Antibody Fv design against small, acid-soluble spore protein I

The starting design is an antibody Fv modelled against small, acid-soluble spore protein I from Paenibacillaceae. All structures and binding effects here come from computer modelling rather than measurement.

Target: MNITLREAIIQRVTDKNDDELTGIIEDSVGGAEQVLPGLGVLFEIIWQHSEKSAQSQMVTALKEHLA

Starting design: VH: QVQLVQSGAEVKKPGSSVKVSCKASGGIIRQYRISWVRQAPGQGLEWMGWIKAALGKTNYAQKFQGRVIITADESSNTAYMELNSLKSEDTAVYYCAKLNRRILDVDPSADYYGLDIWGQGTMVTVSS VL: DIVLTQTPLSLPVSLGDQASISCRSSQSLLLSDGDSDLHWYLQKPGQSPKLLIYKASNRFSGVPDRFSGSGSGTDFTLKISRVEAEDLGVYFCSQDLPQKPLTFGAGTKLELK

Predicted structure:
Amino acid sequence: MNITLREAIIQRVTDKNDDELTGIIEDSVGGAEQVLPGLGVLFEIIWQHSEKSAQSQMVTALKEHLA
Amino acid sequence: QVQLVQSGAEVKKPGSSVKVSCKASGGIIRQYRISWVRQAPGQGLEWMGWIKAALGKTNYAQKFQGRVIITADESSNTAYMELNSLKSEDTAVYYCAKLNRRILDVDPSADYYGLDIWGQGTMVTVSS
Amino acid sequence: DIVLTQTPLSLPVSLGDQASISCRSSQSLLLSDGDSDLHWYLQKPGQSPKLLIYKASNRFSGVPDRFSGSGSGTDFTLKISRVEAEDLGVYFCSQDLPQKPLTFGAGTKLELK
């Protein structure tokens, strides 16, 4: 059975502890472009499960560094 | 594919400093975690630290904290390791090596662990 | 720091022999998925180390199938089913647990009798 990229990425990071997830994110930031969709999946999950104040802080940080 | 080419051998006096370069070709240094590992004559491998240029982050082994500075220059695609206050026991071959973790890659087979590419090594001799 | 103890430190062999090298860790190298973050490198005379086995049992690209790794947690073994001349050199185990200092074993020199 085929699985989606979203499902595949979630499956690869499921049950990872904080140190492992931190390492995965840090290894992916600035990496090959082929890891960007996976980072996107992780960001989607973080956004969906963050409080509005955290979401606002993320948007502020993004805006401050786009220019 | 990716190659790491290091600067040439150096002879130094105690108390001086050395800065070894590690230039990437076939890849982009910013994308990697670059470790520095040394090997004294007839001895094993000793990890000194790493840099992840994209994060502006370094991590140093406790033994070298305060004496080692690891940097990267994206414009020259080169990482550097500077070791200060040299002693005779710092005589060693110094290697750069890359870590290539791609667990989030669209292709699951692209992910490997371990130091998959090593530079050729730089002999640094510290003699009085 | 995590200490890796390799035995033996020197392993004399004849070509065609089976060889076995042990690496024992002072702490568990288990990751949350049940894999172990233990790697093997071969350093041939006059050369840089080269990755041989990653995550205890996975052969790196181009590594012949006469090399096999096994073990989990704290005890690991590298086996060579039939030693060839090109296999001579020093074998290092290494751990790379997330957020911890990387460490190496002291090495095992595989050499002709």

Numbering is sequential along each chain. Binder residues are marked VH or VL, and unmarked ones are the target's. CDR-H3 lies against the target's helices, with VH L104 among I9, I24, L39 and L42 and the neighboring backbone hydrogen-bonded to R12. CDR-H1 and CDR-H2 cover E26 through A32, while the VL loops meet the polar stretch from D15 to T22.

1. VL D33->S changes a CDR-L1 aspartate that forms a salt bridge with K16. Following the change, the complex is predicted to be about equally stable. Serine only grazes D15 and K16, so the bridge seems dispensable, and the running best keeps aspartate.

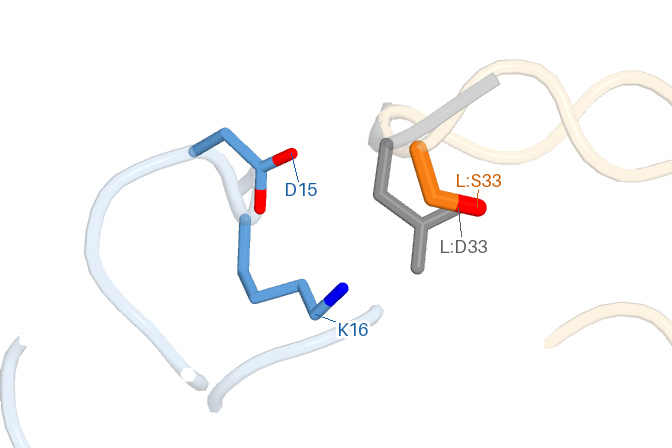
VL D33->S near target D15 and K16, with the old side chain gray, the new one orange and target residues blue. Dashes in these pictures mark polar contacts in a single prediction; some don't hold up in repeat predictions, and the text doesn't count them.

2. VH A54->G removes a CDR-H2 methyl group resting on G30. This may render the binder more potent in the prediction, and it becomes the running best. Glycine makes only light contact with V29 and G30. Extra room or backbone freedom may help it fit this loop.

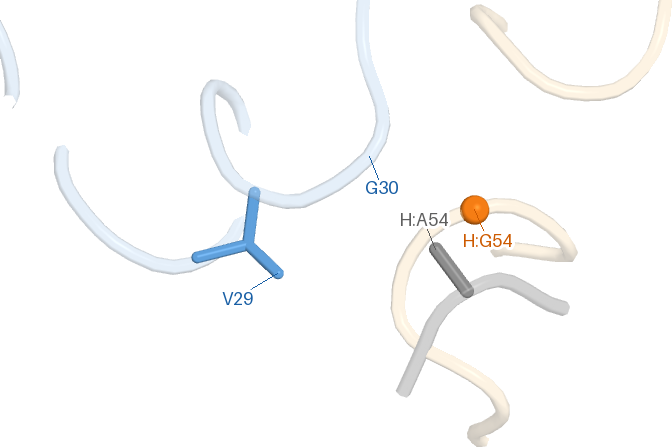
VH A54->G beside target V29 and G30.

3. VH R102->Q replaces a CDR-H3 arginine that hydrogen-bonds to Q34 and lies against V35. According to the prediction, the variant binds worse than the running best. Glutamine loses the bond and hardly reaches V35, so in this version of the loop it probably finds no replacement partner.

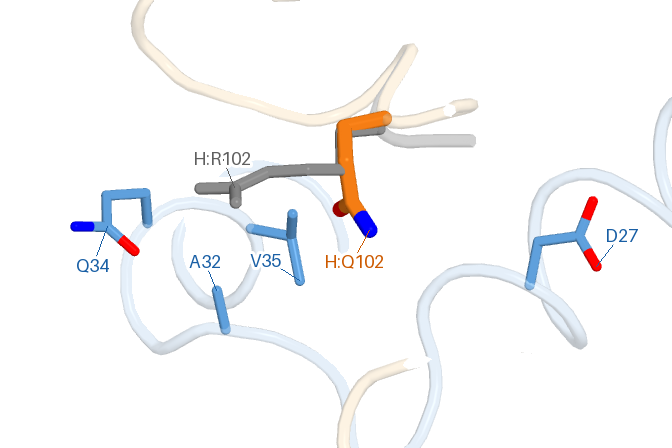
VH R102->Q with target D27, A32, Q34 and V35.

4. VH R101->Y changes the CDR-H3 arginine lying against D27. Following the change, the modelled complex is much less stable. Tyrosine still touches D27, but VH R102 loses Q34 and V35, and VH I103 stops packing against R12. Likely the ring disturbs the loop while removing a positive charge suited to this acidic patch.

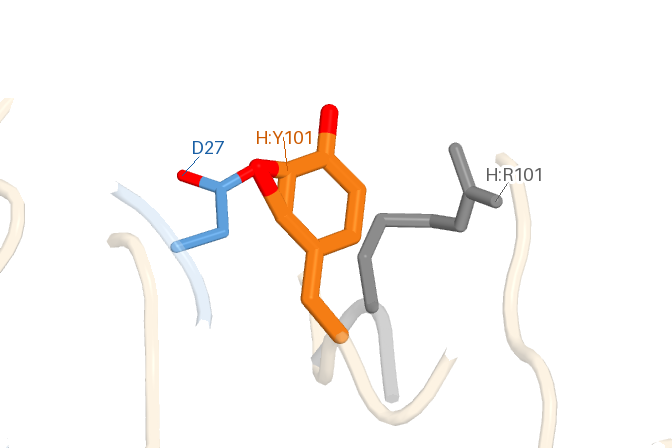
VH R101->Y against target D27.

5. VL S32->R replaces a CDR-L1 serine that hydrogen-bonds to E20 and the backbone of D15. The prediction suggests this may make the binder less potent. Arginine spreads across D15, K16, N17 and E20, but the side-chain bond to E20 goes. Serine probably fits better than a long, positive residue next to K16.

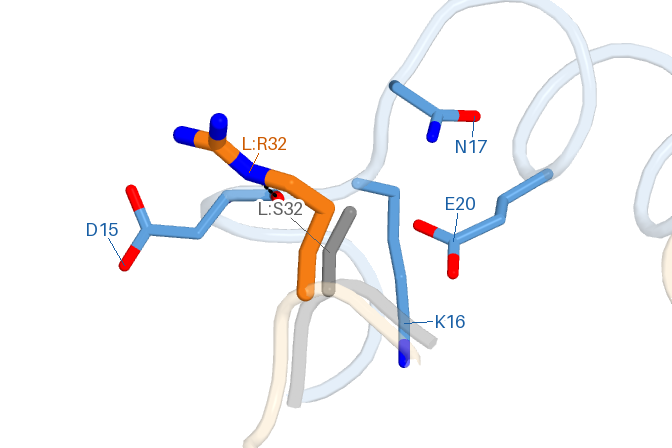
VL S32->R among target D15, K16, N17 and E20.

6. VL D33->I again changes the aspartate paired with K16. According to the prediction, the variant binds worse than the running best. Isoleucine just brushes T14 and K16. Since serine gives up the same bridge harmlessly, the likelier problem is a branched, greasy group in polar surroundings.

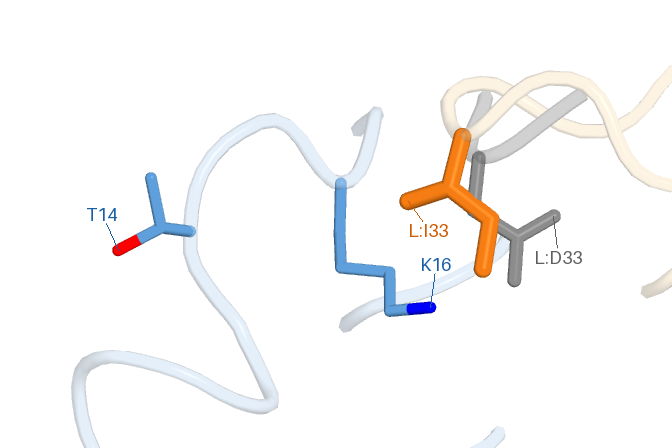
VL D33->I near target T14 and K16.

7. VH D105->F changes a CDR-H3 aspartate that touches Q34 and bonds through its backbone to R12. Following the change, the complex is predicted to be less stable. The ring keeps those contacts and adds A32 and V35, but VH R102 loses its hold on Q34 and V35. It appears to crowd out its neighbor.

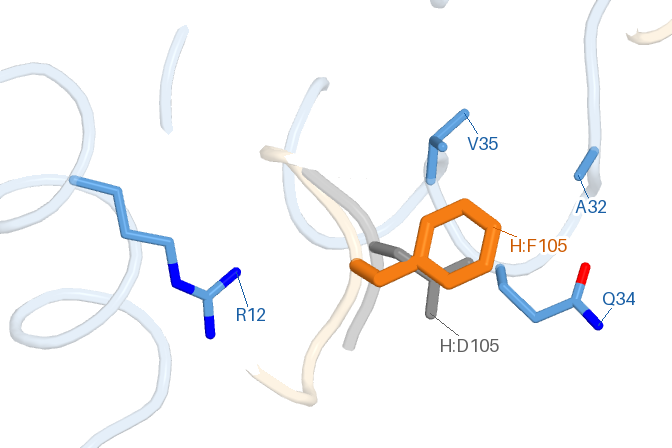
VH D105->F with target R12, A32, Q34 and V35.

8. VH L55->V + VH R102->Q + VH I103->T changes a CDR-H2 leucine on E26 and V29, the arginine on Q34 and V35, and a CDR-H3 isoleucine on R12 and I24. Together they may render the binder more potent, as modelled, and all are carried forward.

VH V55 keeps V29. VH Q102 now lies against R12 and I24, hydrogen-bonding to K16 and the R12 backbone. VH T103 keeps its backbone bond to R12 and meets D27, which also gains a salt bridge from VH R33. Glutamine alone hurts in round 3, so its value seems to depend on context. Perhaps the smaller threonine frees the space by I24, but no single change can take the credit.

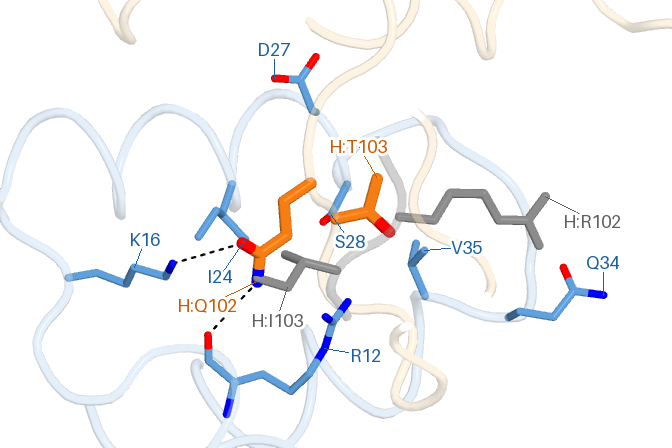
VH I103->T + VH R102->Q with target R12, K16, I24, D27, S28, Q34 and V35.

9. VL L31->Q changes a CDR-L1 leucine resting on E20. According to the prediction, the variant binds much like the running best, which stays. Glutamine makes the same contact, suggesting that the position need not be hydrophobic.

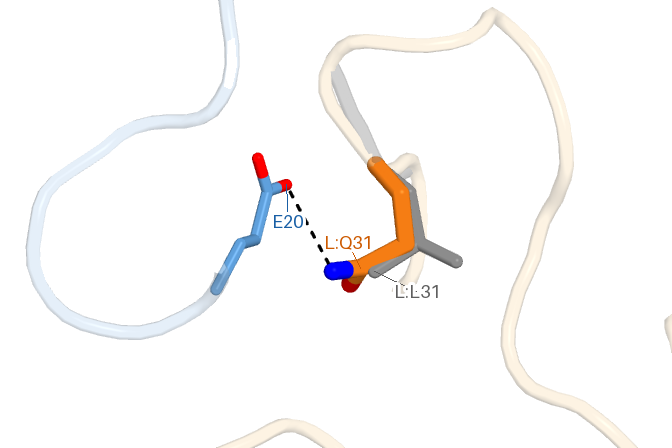
VL L31->Q against target E20.

10. VH Q102->F + VH D105->K + VH D111->Q changes the CDR-H3 glutamine on R12, K16 and I24, the aspartate backbone-bonded to R12, and another aspartate salt-bridged to R12. Following these changes, the modelled complex is far less stable. VH F102 hardly reaches R12, VH K105 keeps the backbone bond and touches Q34, and VH Q111 has no lasting contact. Lost hydrogen bonds and a more positive loop facing R12 and K16 could both contribute.

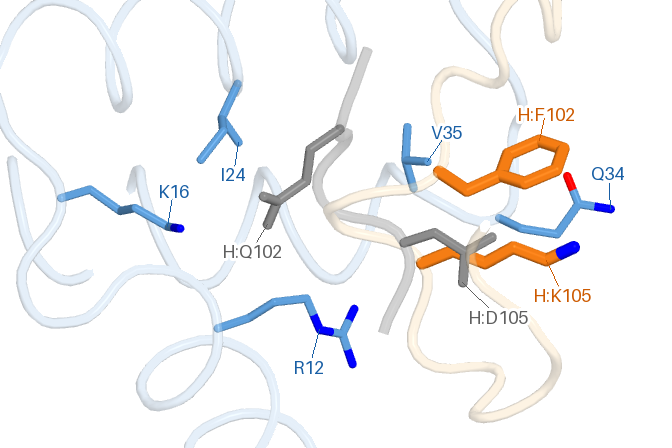
VH D105->K + VH Q102->F with target R12, K16, I24, Q34 and V35.

11. VH K57->G + VL L31->R + VL S32->G changes a CDR-H2 lysine salt-bridged to E26, the leucine on E20, and the serine bonded to D15 and E20. The combination may leave the binder far less potent, going by the model. VH G57 loses contact, and VL G32 keeps only its backbone bond to E20. VL R31 pairs with E20 but sits near the like charge of K16. That new bridge apparently cannot offset the rest, though the blame cannot be divided.

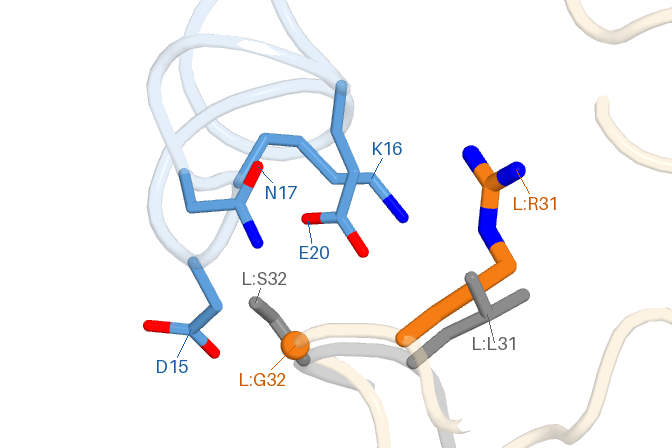
VL S32->G + VL L31->R with target D15, K16, N17 and E20.

12. VH K52->G removes a CDR-H2 lysine that lies on D27 and hydrogen-bonds to the V29 backbone. According to the prediction, the variant binds about as well as the running best, and lysine stays. Glycine makes no lasting contact, VH V55 loses V29, and VH K57 loses its bridge to E26. The contacts don't explain why this costs so little.

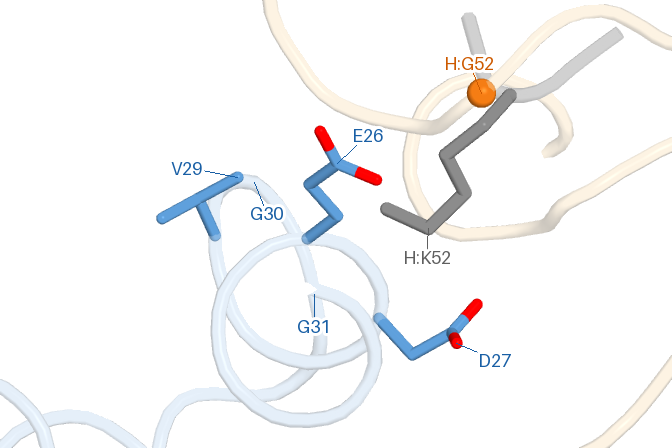
VH K52->G with target E26, D27, V29, G30 and G31.

13. VL L31->V shortens the leucine on E20. Following the change, predicted stability is about the same, and leucine stays. Valine scarcely reaches E20, so this contact probably contributes little.

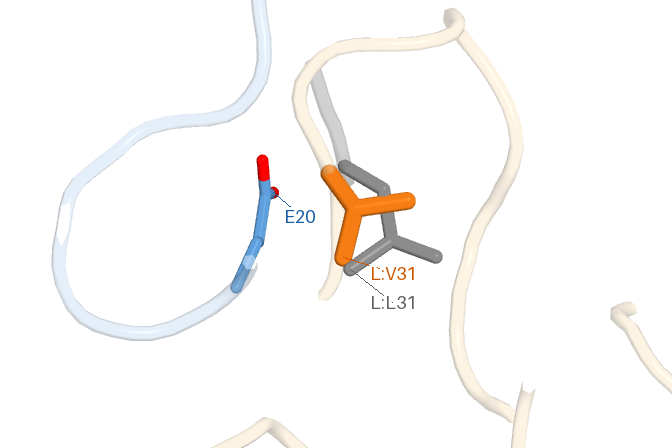
VL L31->V near target E20.

14. VH R33->N + VH L104->F + VH P108->R changes the CDR-H1 arginine bridged to D27, the leucine among I24, L39 and L42, and a CDR-H3 proline on R12. As modelled, this may render the binder much less potent. VH F104 reaches further, adding I9, V13, I25 and V35, but VH N33 only brushes D27 and VH R108 has no lasting contact. The lost bridge, an oversized ring or a less rigid, more positive loop could each be responsible.

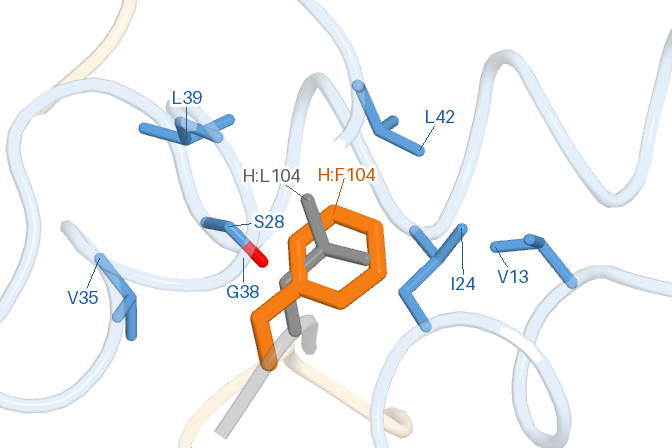
VH L104->F among target V13, I24, S28, V35, G38, L39 and L42.

15. VH D107->G removes a CDR-H3 aspartate that just grazes R12. According to the prediction, the variant binds better and becomes the running best. Glycine makes no lasting contact itself, but VH T103 gains S28, VH D105 regains Q34, and VH V106 shifts from L5 to A8. Flexibility may let the loop settle better, even though VH D111 loses its bridge to R12 and VH Q102 its bond to the R12 backbone.

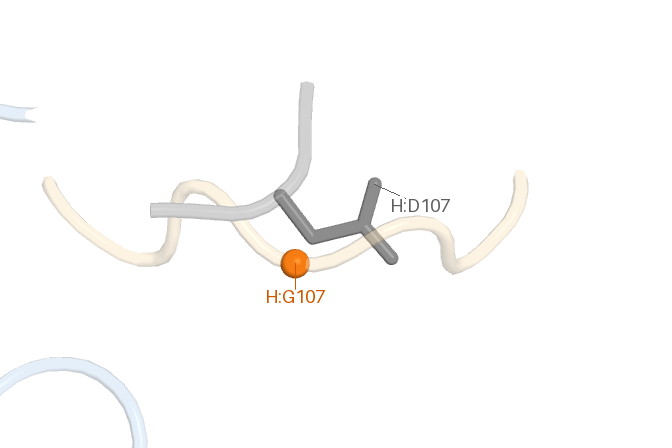
VH D107->G, with no target residue close enough to be drawn.

16. VH Q31->S + VH T103->W + VH D105->S changes a CDR-H1 glutamine on G31 and A32, the threonine on D27 and S28, and the aspartate on Q34; the last two also bond to R12 through their backbones. Following these changes, the complex is predicted to be far less stable. The model cannot place the binder reliably, so there are no new contacts to interpret. Tryptophan may be too large here, but that is a guess.

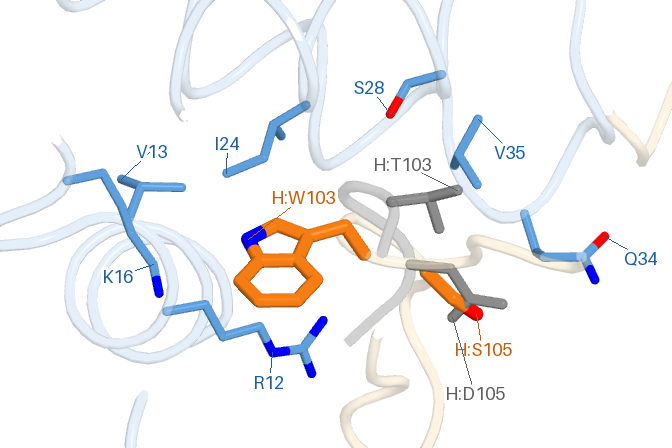
VH T103->W + VH D105->S with target R12, V13, K16, I24, S28, Q34 and V35.

17. VH R30->P + VH T103->V + VL S32->R changes a CDR-H1 arginine grazing G30, the threonine on D27 and S28, and the serine bonded to D15 and E20. These may render the binder far less potent in the prediction. VH P30 still grazes G30, while VH V103 moves onto I24 and VH Q102 loses R12, K16 and I24. VL R32, unfavorable alone in round 5, keeps only the backbone bond to E20 among the serine's bonds. Valine may also compete with the glutamine for I24.

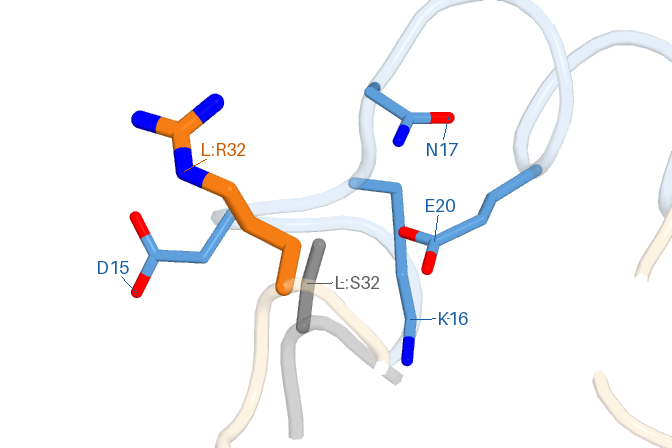
VL S32->R with target D15, K16, N17 and E20.

The overall best is the round 15 design, carrying VH A54->G + VH L55->V + VH R102->Q + VH I103->T + VH D107->G. It is predicted to bind far better than the start, with a confidently modelled interface.

Final design: VH: QVQLVQSGAEVKKPGSSVKVSCKASGGIIRQYRISWVRQAPGQGLEWMGWIKAGVGKTNYAQKFQGRVIITADESSNTAYMELNSLKSEDTAVYYCAKLNRQTLDVGPSADYYGLDIWGQGTMVTVSS VL: DIVLTQTPLSLPVSLGDQASISCRSSQSLLLSDGDSDLHWYLQKPGQSPKLLIYKASNRFSGVPDRFSGSGSGTDFTLKISRVEAEDLGVYFCSQDLPQKPLTFGAGTKLELK

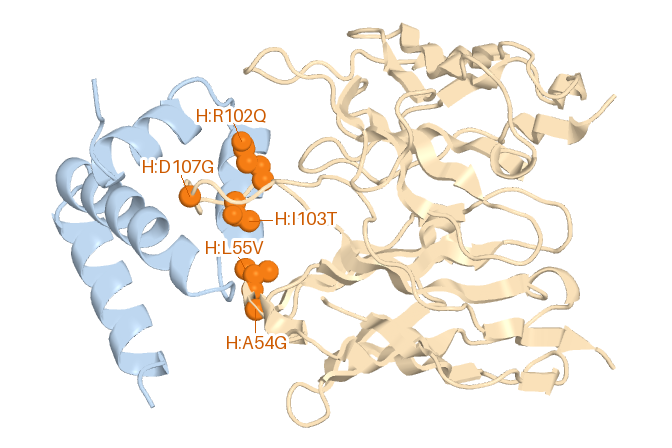
The final complex, with the target pale blue, the binder pale orange and side chains that differ from the start as orange spheres.

The predictions favor a CDR-H3 that sets VH L104 against I24, L39 and L42, lays VH V106 on A8, I9 and R12, and bonds to R12 through the backbone of VH T103 and VH D105. They favor polar VH Q102 and VH T103, introduced together with VH V55, and glycine at VH 54 and VH 107. The acidic E26 and D27 patch appears to suit positive side chains, most clearly VH R101. Evidence for VH R33 and VH K57 comes only from combined changes, and VH K52 is replaceable. Near D15 and E20, the small hydroxyl of VL S32 is preferred, while VL 31 tolerates glutamine or valine and VL 33 tolerates serine.

The predictions argue against aromatic rings at VH 101 and VH 105, arginine at VL 32 and isoleucine at VL 33. Rings at VH 102 through VH 104 are also suspect, though tried only alongside other changes. On this target, a larger side chain that touches more often comes with weaker predicted binding, so check what it costs its neighbors.